A nanobody and its variants against the Ig-like domain of a cytochrome c-type biogenesis protein H

The starting design was a nanobody of 116 residues that sat across several strands and neighbouring loops of its target, a bacterial cytochrome c-type biogenesis protein H Ig-like domain-containing protein. All structures and changes in binding described here were predicted, not measured.

Target sequence: MKKVLAFLTLFIFSCQPVPKNVPIEKYRNQFIKGVVDVSAELKSKIPNGDHFLIISVRDLENPMPVAVLRVKNPKFPYNFKITGKNKIDNSRIMEGDVILTARVSRSPMAEAQKGDLLGSLQTKVGTQNNNILINAEVK

Starting nanobody: QLQLVESGGGLVQAGGSMRLSCAASGSVIDAYSGWHRQAPGKQRELVAAITNSGTNYDDSVKGRFTISRDNTKNTVYLQMNSLKVEDTAVYYCARITITRDFGFYWGQGTQVTVSS

A model of the two together, with the target as the first chain:
């Protein structure tokens, strides 16, 4: 056992099943917390009607996201928490170095659309105070 | 599909410099551009990255390596200065594109060997 985290008791009190092939200590550390904001230059491009913030977590082994958080009509700055509840496939473990992408779109779909607003950040699973700035437009 | 072609590796003396390139086969916009390396018997590790939030470097290369991107050439670079023997590894380019297919791509790797 390489690392034991202080969150063991929180995991034990969960009613959710533990993934079959994952050591229990890795499961406890599956969170990312932070804030998403939009740059001043792009604030006027946030849609006035219905829109979504889509935050995707990707490790460097699989092109598919390990976790996704979707928020309808977010207010910025947006405080986010991604946990094991956001995993797309419960058999995958969210761990290690990850790339966060934050996308503002009129569509809730996974694929980026022309005109979407985007930010990205490299970070590690199990951290907080992750600041994602949306400062690019999909052309 | 999109392909990444790494170049610029080879043999260099300690203290020397080298520049790695990672060219994409088509016009792309990246959400992530990064260089990773794998030394013999070690796991692959992140060396340097560009995201929309800026650049990030492993502590072991900070101040010696510089990651950059030239969007007109669809190319990501790693400038490596003051090379050390411990920098010897296969270097891999990784990119996450924000195209219609929103893809994650690795290059084939380029060997960097630093001799004493």
């Amino acid at each position: 056992m390489k690392k034991v985290l202080a969150f063991l008791t929180l995991f034990i009190f969960s009613c959710q099943p533990v993934p079959k092939n994952v050591p229990i200590e890795k499961y406890r550390n599956q969170f990312i917390k932070g804030v998403v904001d939009v740059s001043a230059e792009l604030k006027s491009k946030i849609p006035n009607g219905d829109h979504f913030l889509i935050i995707s977590v990707r490790d460097l082994e699989n092109p598919m996201p390990v976790a996704v958080l979707r928020v309808k009509n977010p207010k910025f700055p947006y405080n986010f928490k991604i946990t094991g509840k956001n995993k797309i496939d419960n058999s995958r473990i969210m761990e290690g170095d990850v790339i966060l992408t934050a996308r503002v779109s009129r569509s809730p779909m996974a694929e980026a659309q022309k005109g979407d607003l985007l930010g990205s950040l490299q970070t590690k699973v199990g951290t907080q105070n992750n600041n994602i700035l949306i400062n690019a437009e999909v052309k | 599909q999109l392909q990444l072609v790494e170049s610029g590796g080879g043999l260099v003396q300690a203290g020397g410099s080298m520049r790695l390139s990672c060219a994409a086969s088509g016009s792309v916009i990246d959400a992530y551009s990064g260089w990773h390396r794998q030394a013999p018997g070690k796991q692959r590790e992140l060396v340097a990255a560009i995201t929309n939030s800026g650049t990030n470097y492993d502590d072991s290369v900070k101040g010696r390596f510089t990651i950059s991107r030239d969007n007109t050439k669809n190319t990501v670079y790693l400038q490596m200065n003051s090379l050390k023997v411990e920098d010897t590894a296969v270097y891999y380019c990784a990119r996450i594109t924000i195209t219609r297919d929103f893809g994650f791509y690795w290059g084939q790797g380029t060997q960097v060997t630093v001799s004493s």

Residues are numbered sequentially along each chain, not by an antibody scheme. The binder's CDR2 lay against the target strand running from Leu118 to Gln122, with Thr51 packed on it and Asn52, Ser53 and Asn56 supplying hydrogen bonds. Tyr32 of CDR1 rested on target Leu60 and Ile99. In CDR3, Ile96 and Phe102 met target Arg58, Ile98 touched target Leu118, and Phe104 leaned on the target loop containing Leu60.

With aspartate in place of Thr51, predicted binding strength was far lower than for the starting design, the first incumbent. Threonine had packed against target Ser120, Leu121 and Gln122, whereas the variant could not be placed reliably. A carboxylate is costly to remove from water, which may have counted against it here.

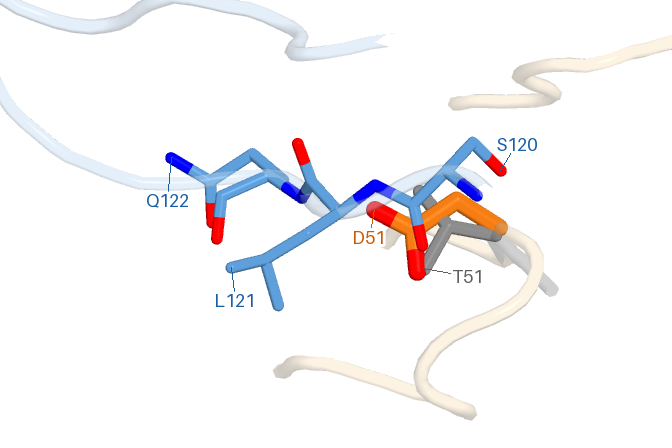
Aspartate in place of Thr51, overlaid on the incumbent's pose, with the old side chain gray, the new one orange, and target Ser120, Leu121 and Gln122 blue. These views use one predicted model apiece and draw its polar contacts as dashes; the description keeps to bonds found in a majority of the models.

Carrying glutamine in place of Thr51, the modelled complex appeared much less stable than the incumbent, and its arrangement was uncertain. Glutamine is neutral, so charge could not be the only difficulty at this position. Its long, flexible side chain probably could not reproduce threonine's compact fit against the strand.

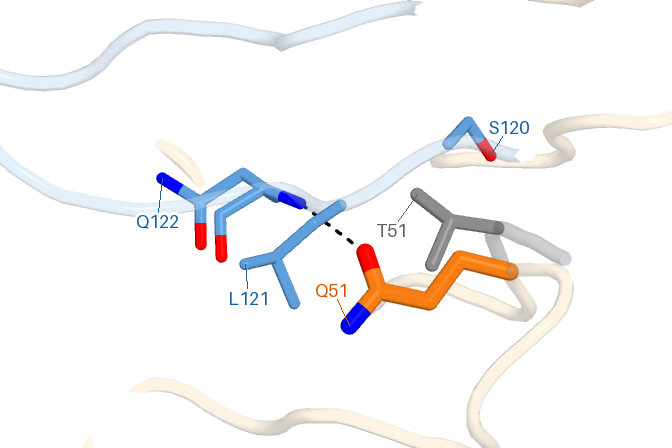
Glutamine in place of Thr51, beside target Ser120, Leu121 and Gln122.

Bearing serine in place of Thr51, the binder was predicted to bind far less strongly, with no dependable pose. Serine keeps the hydroxyl and lacks only a methyl group. That suggested that threonine's branched shape mattered, either for packing on the target strand or for holding CDR2 in position.

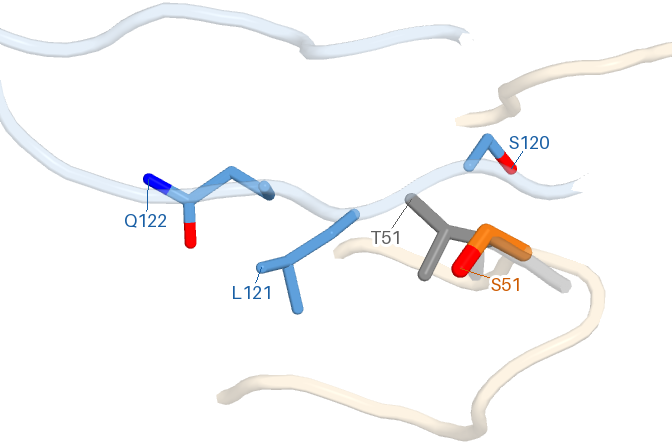
Serine in place of Thr51, overlaid on the incumbent's pose near target Ser120, Leu121 and Gln122.

For leucine in place of Asn56, computed binding strength fell far below the incumbent's. Asparagine had formed a hydrogen bond with target Gln122. Leucine is similar in size but has no polar group to offer, a plausible cause of the loss, although the new contacts could not be established.

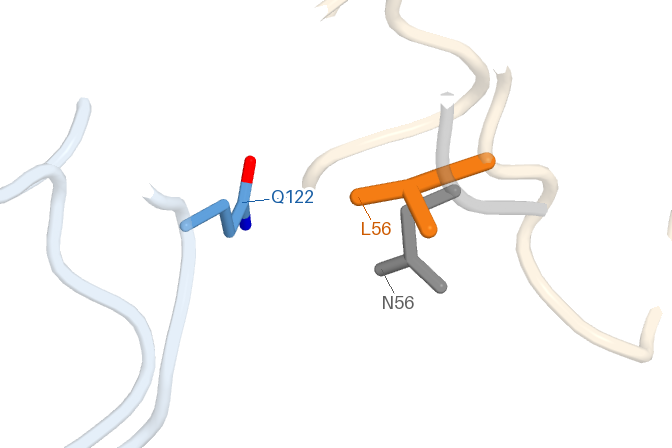
Leucine in place of Asn56, beside target Gln122.

With glutamine in place of Thr51 and glutamate in place of Asn52, the predicted complex appeared less stable than the incumbent. Asn52 had hydrogen-bonded to target Ser120 and Asn135, next to the threonine's packing site. The decline was smaller than with Gln51 alone, but no reliable structure emerged to explain why.

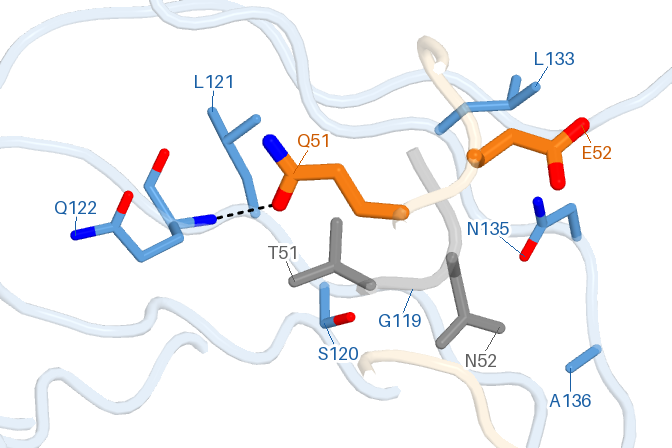
Glutamine in place of Thr51 and glutamate in place of Asn52, with target Gly119 to Gln122 and Asn135.

Given tyrosine in place of Ile96, the binder was expected to hold the target much more weakly. Isoleucine had fitted against target Arg58 and Ile99. Where the tyrosine would lie was unclear, but its broad, rigid ring may have been too large for that space.

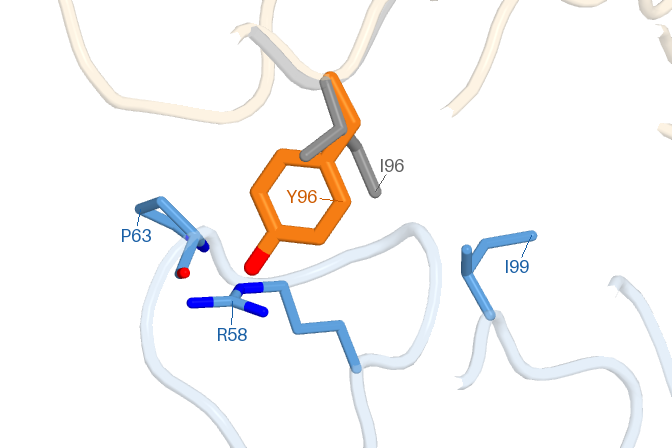
Tyrosine in place of Ile96, overlaid on the incumbent's pose near target Arg58, Pro63 and Ile99.

Predicted affinity with lysine in place of Ser53 was far lower than for the incumbent. Serine had paired backbone to backbone with target Ser120, bonded to that same backbone through its hydroxyl, and touched target Leu121. The variant had no settled pose; a long, charged side chain perhaps prevented so close an approach.

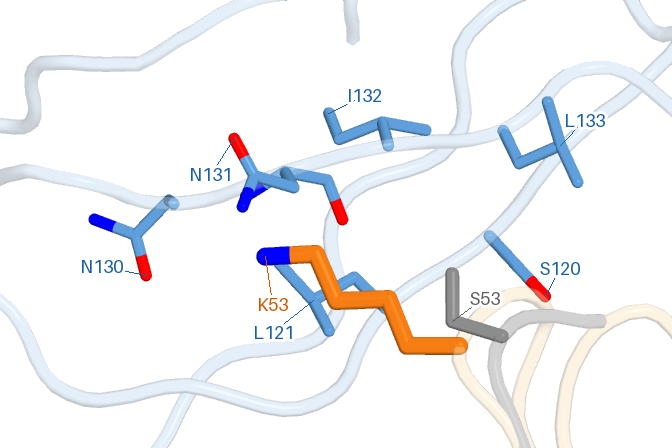
Lysine in place of Ser53, overlaid on the incumbent's pose near target Ser120, Leu121 and Asn130 to Leu133.

Carrying tyrosine in place of Thr51, the complex was computed to be much less stable, and its geometry was unresolved. An aromatic ring probably overfilled the place threonine had occupied on the target strand. Smaller, longer, charged and aromatic replacements had now all fared badly, pointing to a strict requirement for shape.

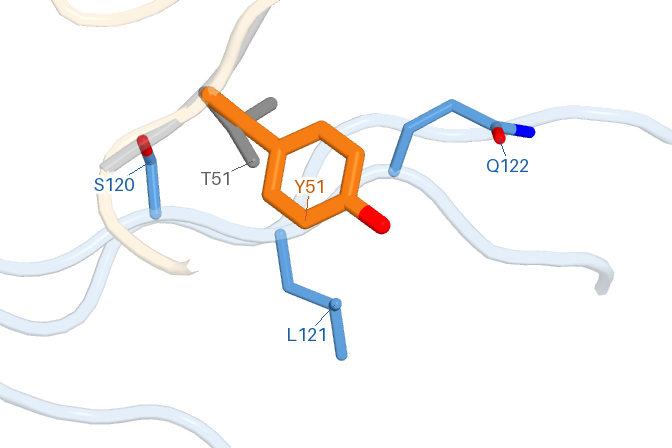
Tyrosine in place of Thr51, overlaid on the incumbent's pose near target Ser120, Leu121 and Gln122.

Bearing asparagine in place of Ser53, the binder was predicted to bind more strongly and became the incumbent. Asparagine kept the hydrogen bonds to the backbone of target Ser120. It exchanged packing on target Leu121 for packing on Leu133 and a hydrogen bond to that residue's backbone, while binder Asn52 stopped packing on Ser120. Bridging these stretches of target backbone with a short amide plausibly accounted for the gain.

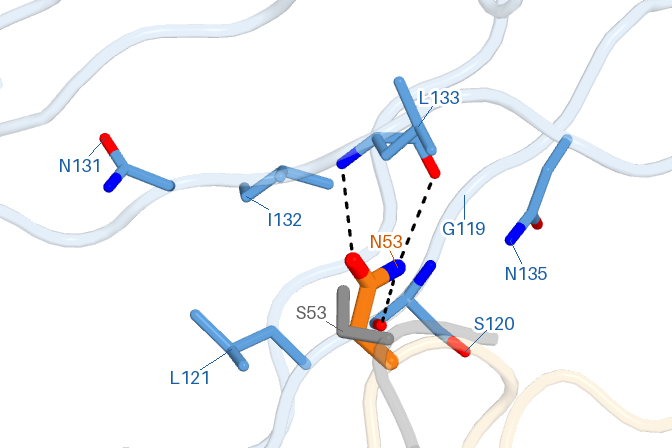
Asparagine in place of Ser53, with target Ser120, Leu121, Leu133 and Asn135.

With tyrosine in place of both Asn52 and Asn53, modelled binding strength was far lower than for the new incumbent. The asparagines had made a network of hydrogen bonds to target Leu118, Ser120, Leu133 and Asn135. Adjacent rings were unlikely to preserve it, though no trustworthy pose was obtained and neither mutation could be blamed separately.

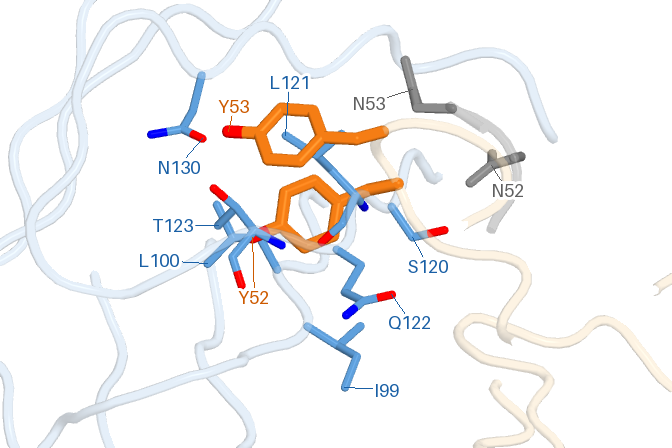
Tyrosines in place of Asn52 and Asn53, overlaid on the incumbent's pose near target Ile99 and Ser120 to Thr123.

Carrying serine in place of Asn52, the predicted complex appeared less stable than the incumbent. Serine still bonded to target Asn135 and the Ser120 backbone, and reached the Leu133 backbone, but the bonds to the Leu118 backbone and Ser120 side chain disappeared. Binder Asn53 lost its packing on target Leu133, and binder Tyr32 left target Leu60. New contacts elsewhere, such as binder Ile96 on target Thr101, apparently did not compensate.

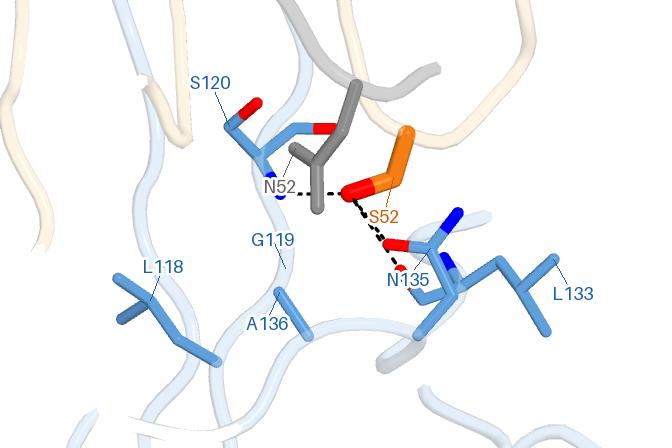
Serine in place of Asn52, with target Leu118 to Ser120, Leu133 and Asn135.

With histidine in place of Thr51 and aspartate in place of Phe104, the binder was expected to bind far less strongly and could not be positioned with confidence. Phenylalanine had covered target Leu60, Asn62 and Pro63, a largely nonpolar patch that would hardly suit a carboxylate. Still, losing the sensitive threonine might have been enough by itself.

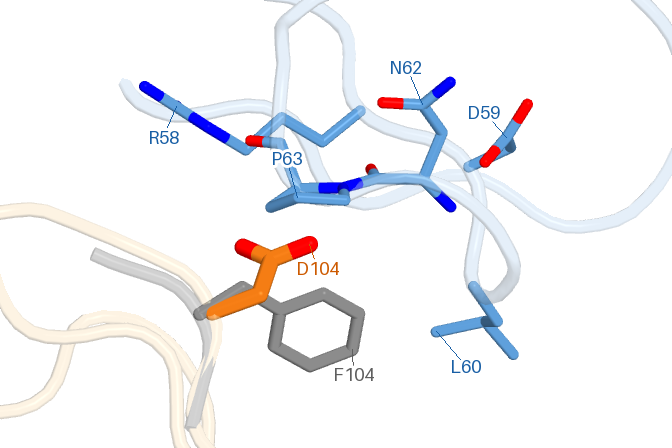
Aspartate in place of Phe104, overlaid on the incumbent's pose near target Leu60, Asn62 and Pro63.

For glycine in place of Tyr32, computed affinity was far below the incumbent's, and the binding mode was uncertain. The ring had lain on target Leu60 and Ile99. Glycine offers no side chain for that hydrophobic surface, and may also have made CDR1 more flexible.

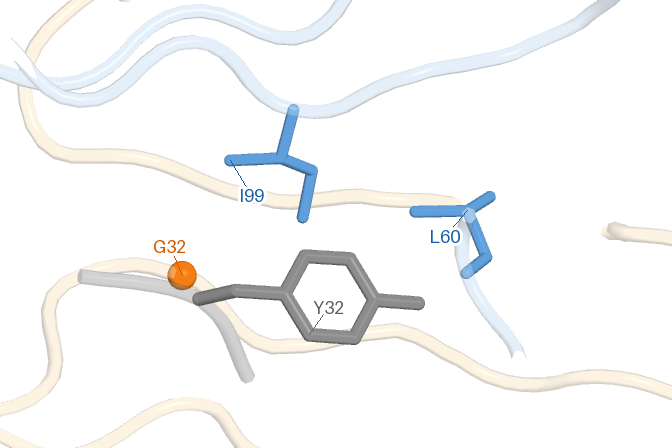
Glycine in place of Tyr32, beside target Leu60 and Ile99.

With valine in place of Asn52 and asparagine in place of Ile98, the modelled complex appeared much less stable. Valine removed a hydrogen-bonding amide from CDR2, while asparagine put a polar group where isoleucine had touched target Leu118 and Val138. Either mismatch could have been responsible, and there was no dependable structure to consult.

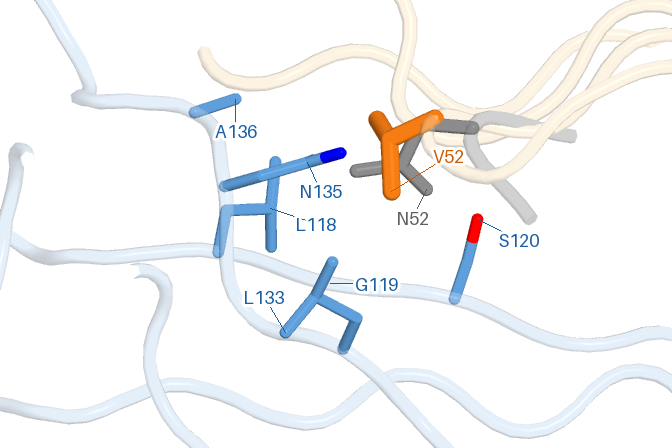
Valine in place of Asn52, with target Leu118 to Ser120 and Asn135.

Bearing aspartate in place of Phe102, the binder was predicted to bind less strongly. The ring had nestled among target Arg58, Thr101, Arg103 and Ala112, whereas aspartate only grazed Arg58 and Ala110. Binder Ile98 and Phe104 also lost touch with target Val138 and Asn62, respectively. Despite its arginines, this site seemed to prefer a broad packing surface to an opposite charge.

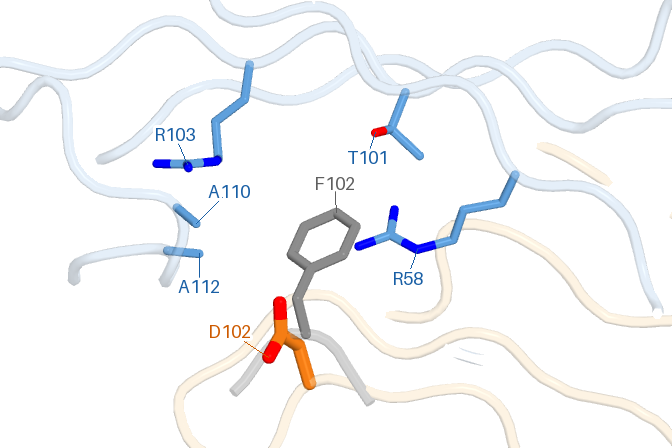
Aspartate in place of Phe102, with target Arg58, Thr101, Arg103, Ala110 and Ala112.

Predicted binding strength with valine in place of Phe104 was higher than for the incumbent, and the mutation was carried forward alongside Asn53. Valine kept the contact with target Leu60 but gave up Asn62 and Pro63. Binder Ile98 left target Val138 to pack on Ala112 and pair with its backbone, binder Ala31 reached target Thr101, and binder Asn52 lost a hydrogen bond to target Asn135. The smaller side chain may have allowed CDR3 to settle more favourably.

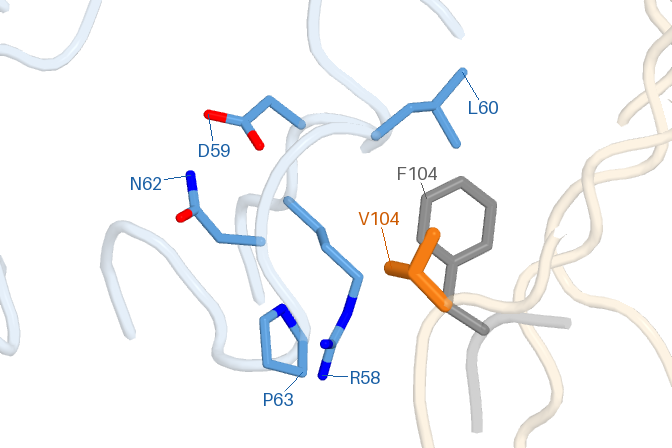
Valine in place of Phe104, with target Arg58 to Leu60, Asn62 and Pro63.

Carrying serine in place of Asn53 and valine in place of Ile98, the computed complex appeared more stable, and this variant became the incumbent. Serine resumed its starting contacts with target Ser120 and Leu121 and left Leu133, while binder Asn52 regained its bond to target Asn135. Valine rested on target Val138 instead of Ala112 and Leu118. Since asparagine had earlier outperformed serine, valine may have contributed the gain, but it was never tested alone.

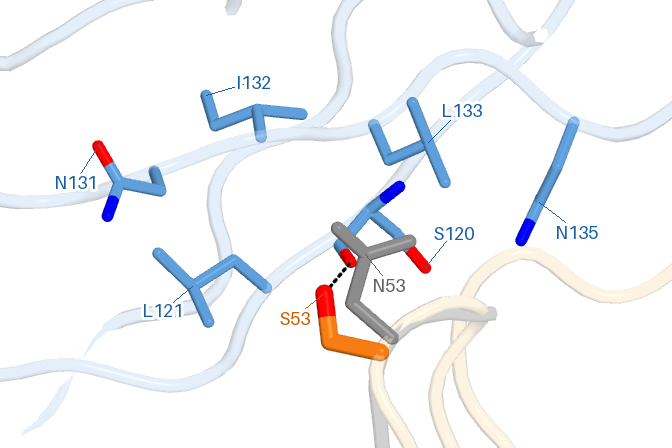
Serine in place of Asn53, with target Ser120, Leu121, Leu133 and Asn135.

With serine in place of Asn52 and isoleucine in place of Phe102, the binder was expected to bind far more weakly than the incumbent, and no reliable pose was found. Ser52 had already been unfavourable alone. Isoleucine probably could not match the ring's spread over target Arg58, Thr101, Arg103, Ala112 and Leu118, although its own effect was not isolated.

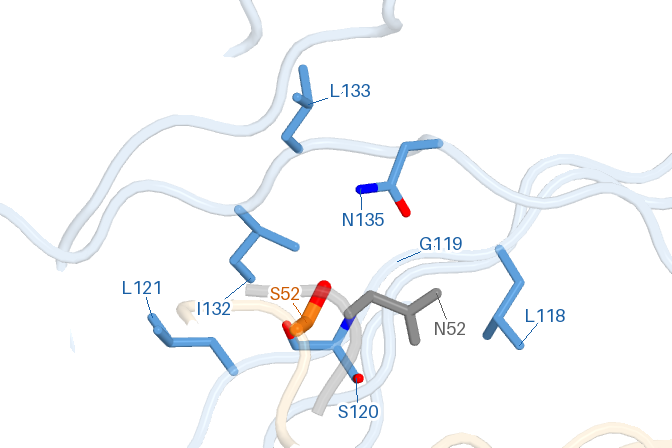
Serine in place of Asn52, overlaid on the incumbent's pose near target Leu118 to Leu121 and Asn135.

The best design of the series had valine in place of both Ile98 and Phe104, with position 53 returned to serine. It was predicted to bind far better than the starting design, and its interface was modelled with confidence.

Final nanobody: QLQLVESGGGLVQAGGSMRLSCAASGSVIDAYSGWHRQAPGKQRELVAAITNSGTNYDDSVKGRFTISRDNTKNTVYLQMNSLKVEDTAVYYCARITVTRDFGVYWGQGTQVTVSS

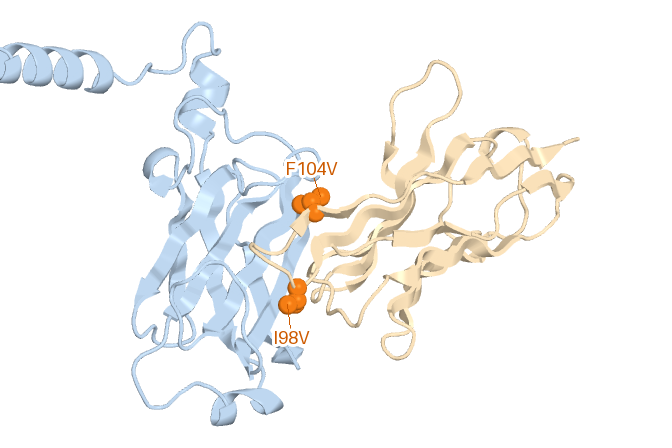
The whole final complex, with the target pale blue, the binder pale orange, and the side chains that differ from the start as orange spheres.

Along the target strand around Ser120, the predictions favoured compact, neutral, polar residues in the binder: threonine at 51 for shape, asparagine at 52 for hydrogen bonds, and serine or asparagine at 53 for close backbone pairing. Asparagine was also preferred to leucine at 56, although its bond to target Gln122 was absent from the final interface. Aromatic rings were favoured at binder position 32, over target Leu60 and Ile99, and at 102, against target Arg58 and Arg103. Modest aliphatic side chains completed the binder's surface, with isoleucine at 96 and valines at 98 and 104. The predictions argued against replacing Thr51, bringing bulk or charge into positions 51 to 53, placing tyrosine at 96, stripping the ring from 32, or trading the ring at 102 for an acid merely because arginines lay nearby.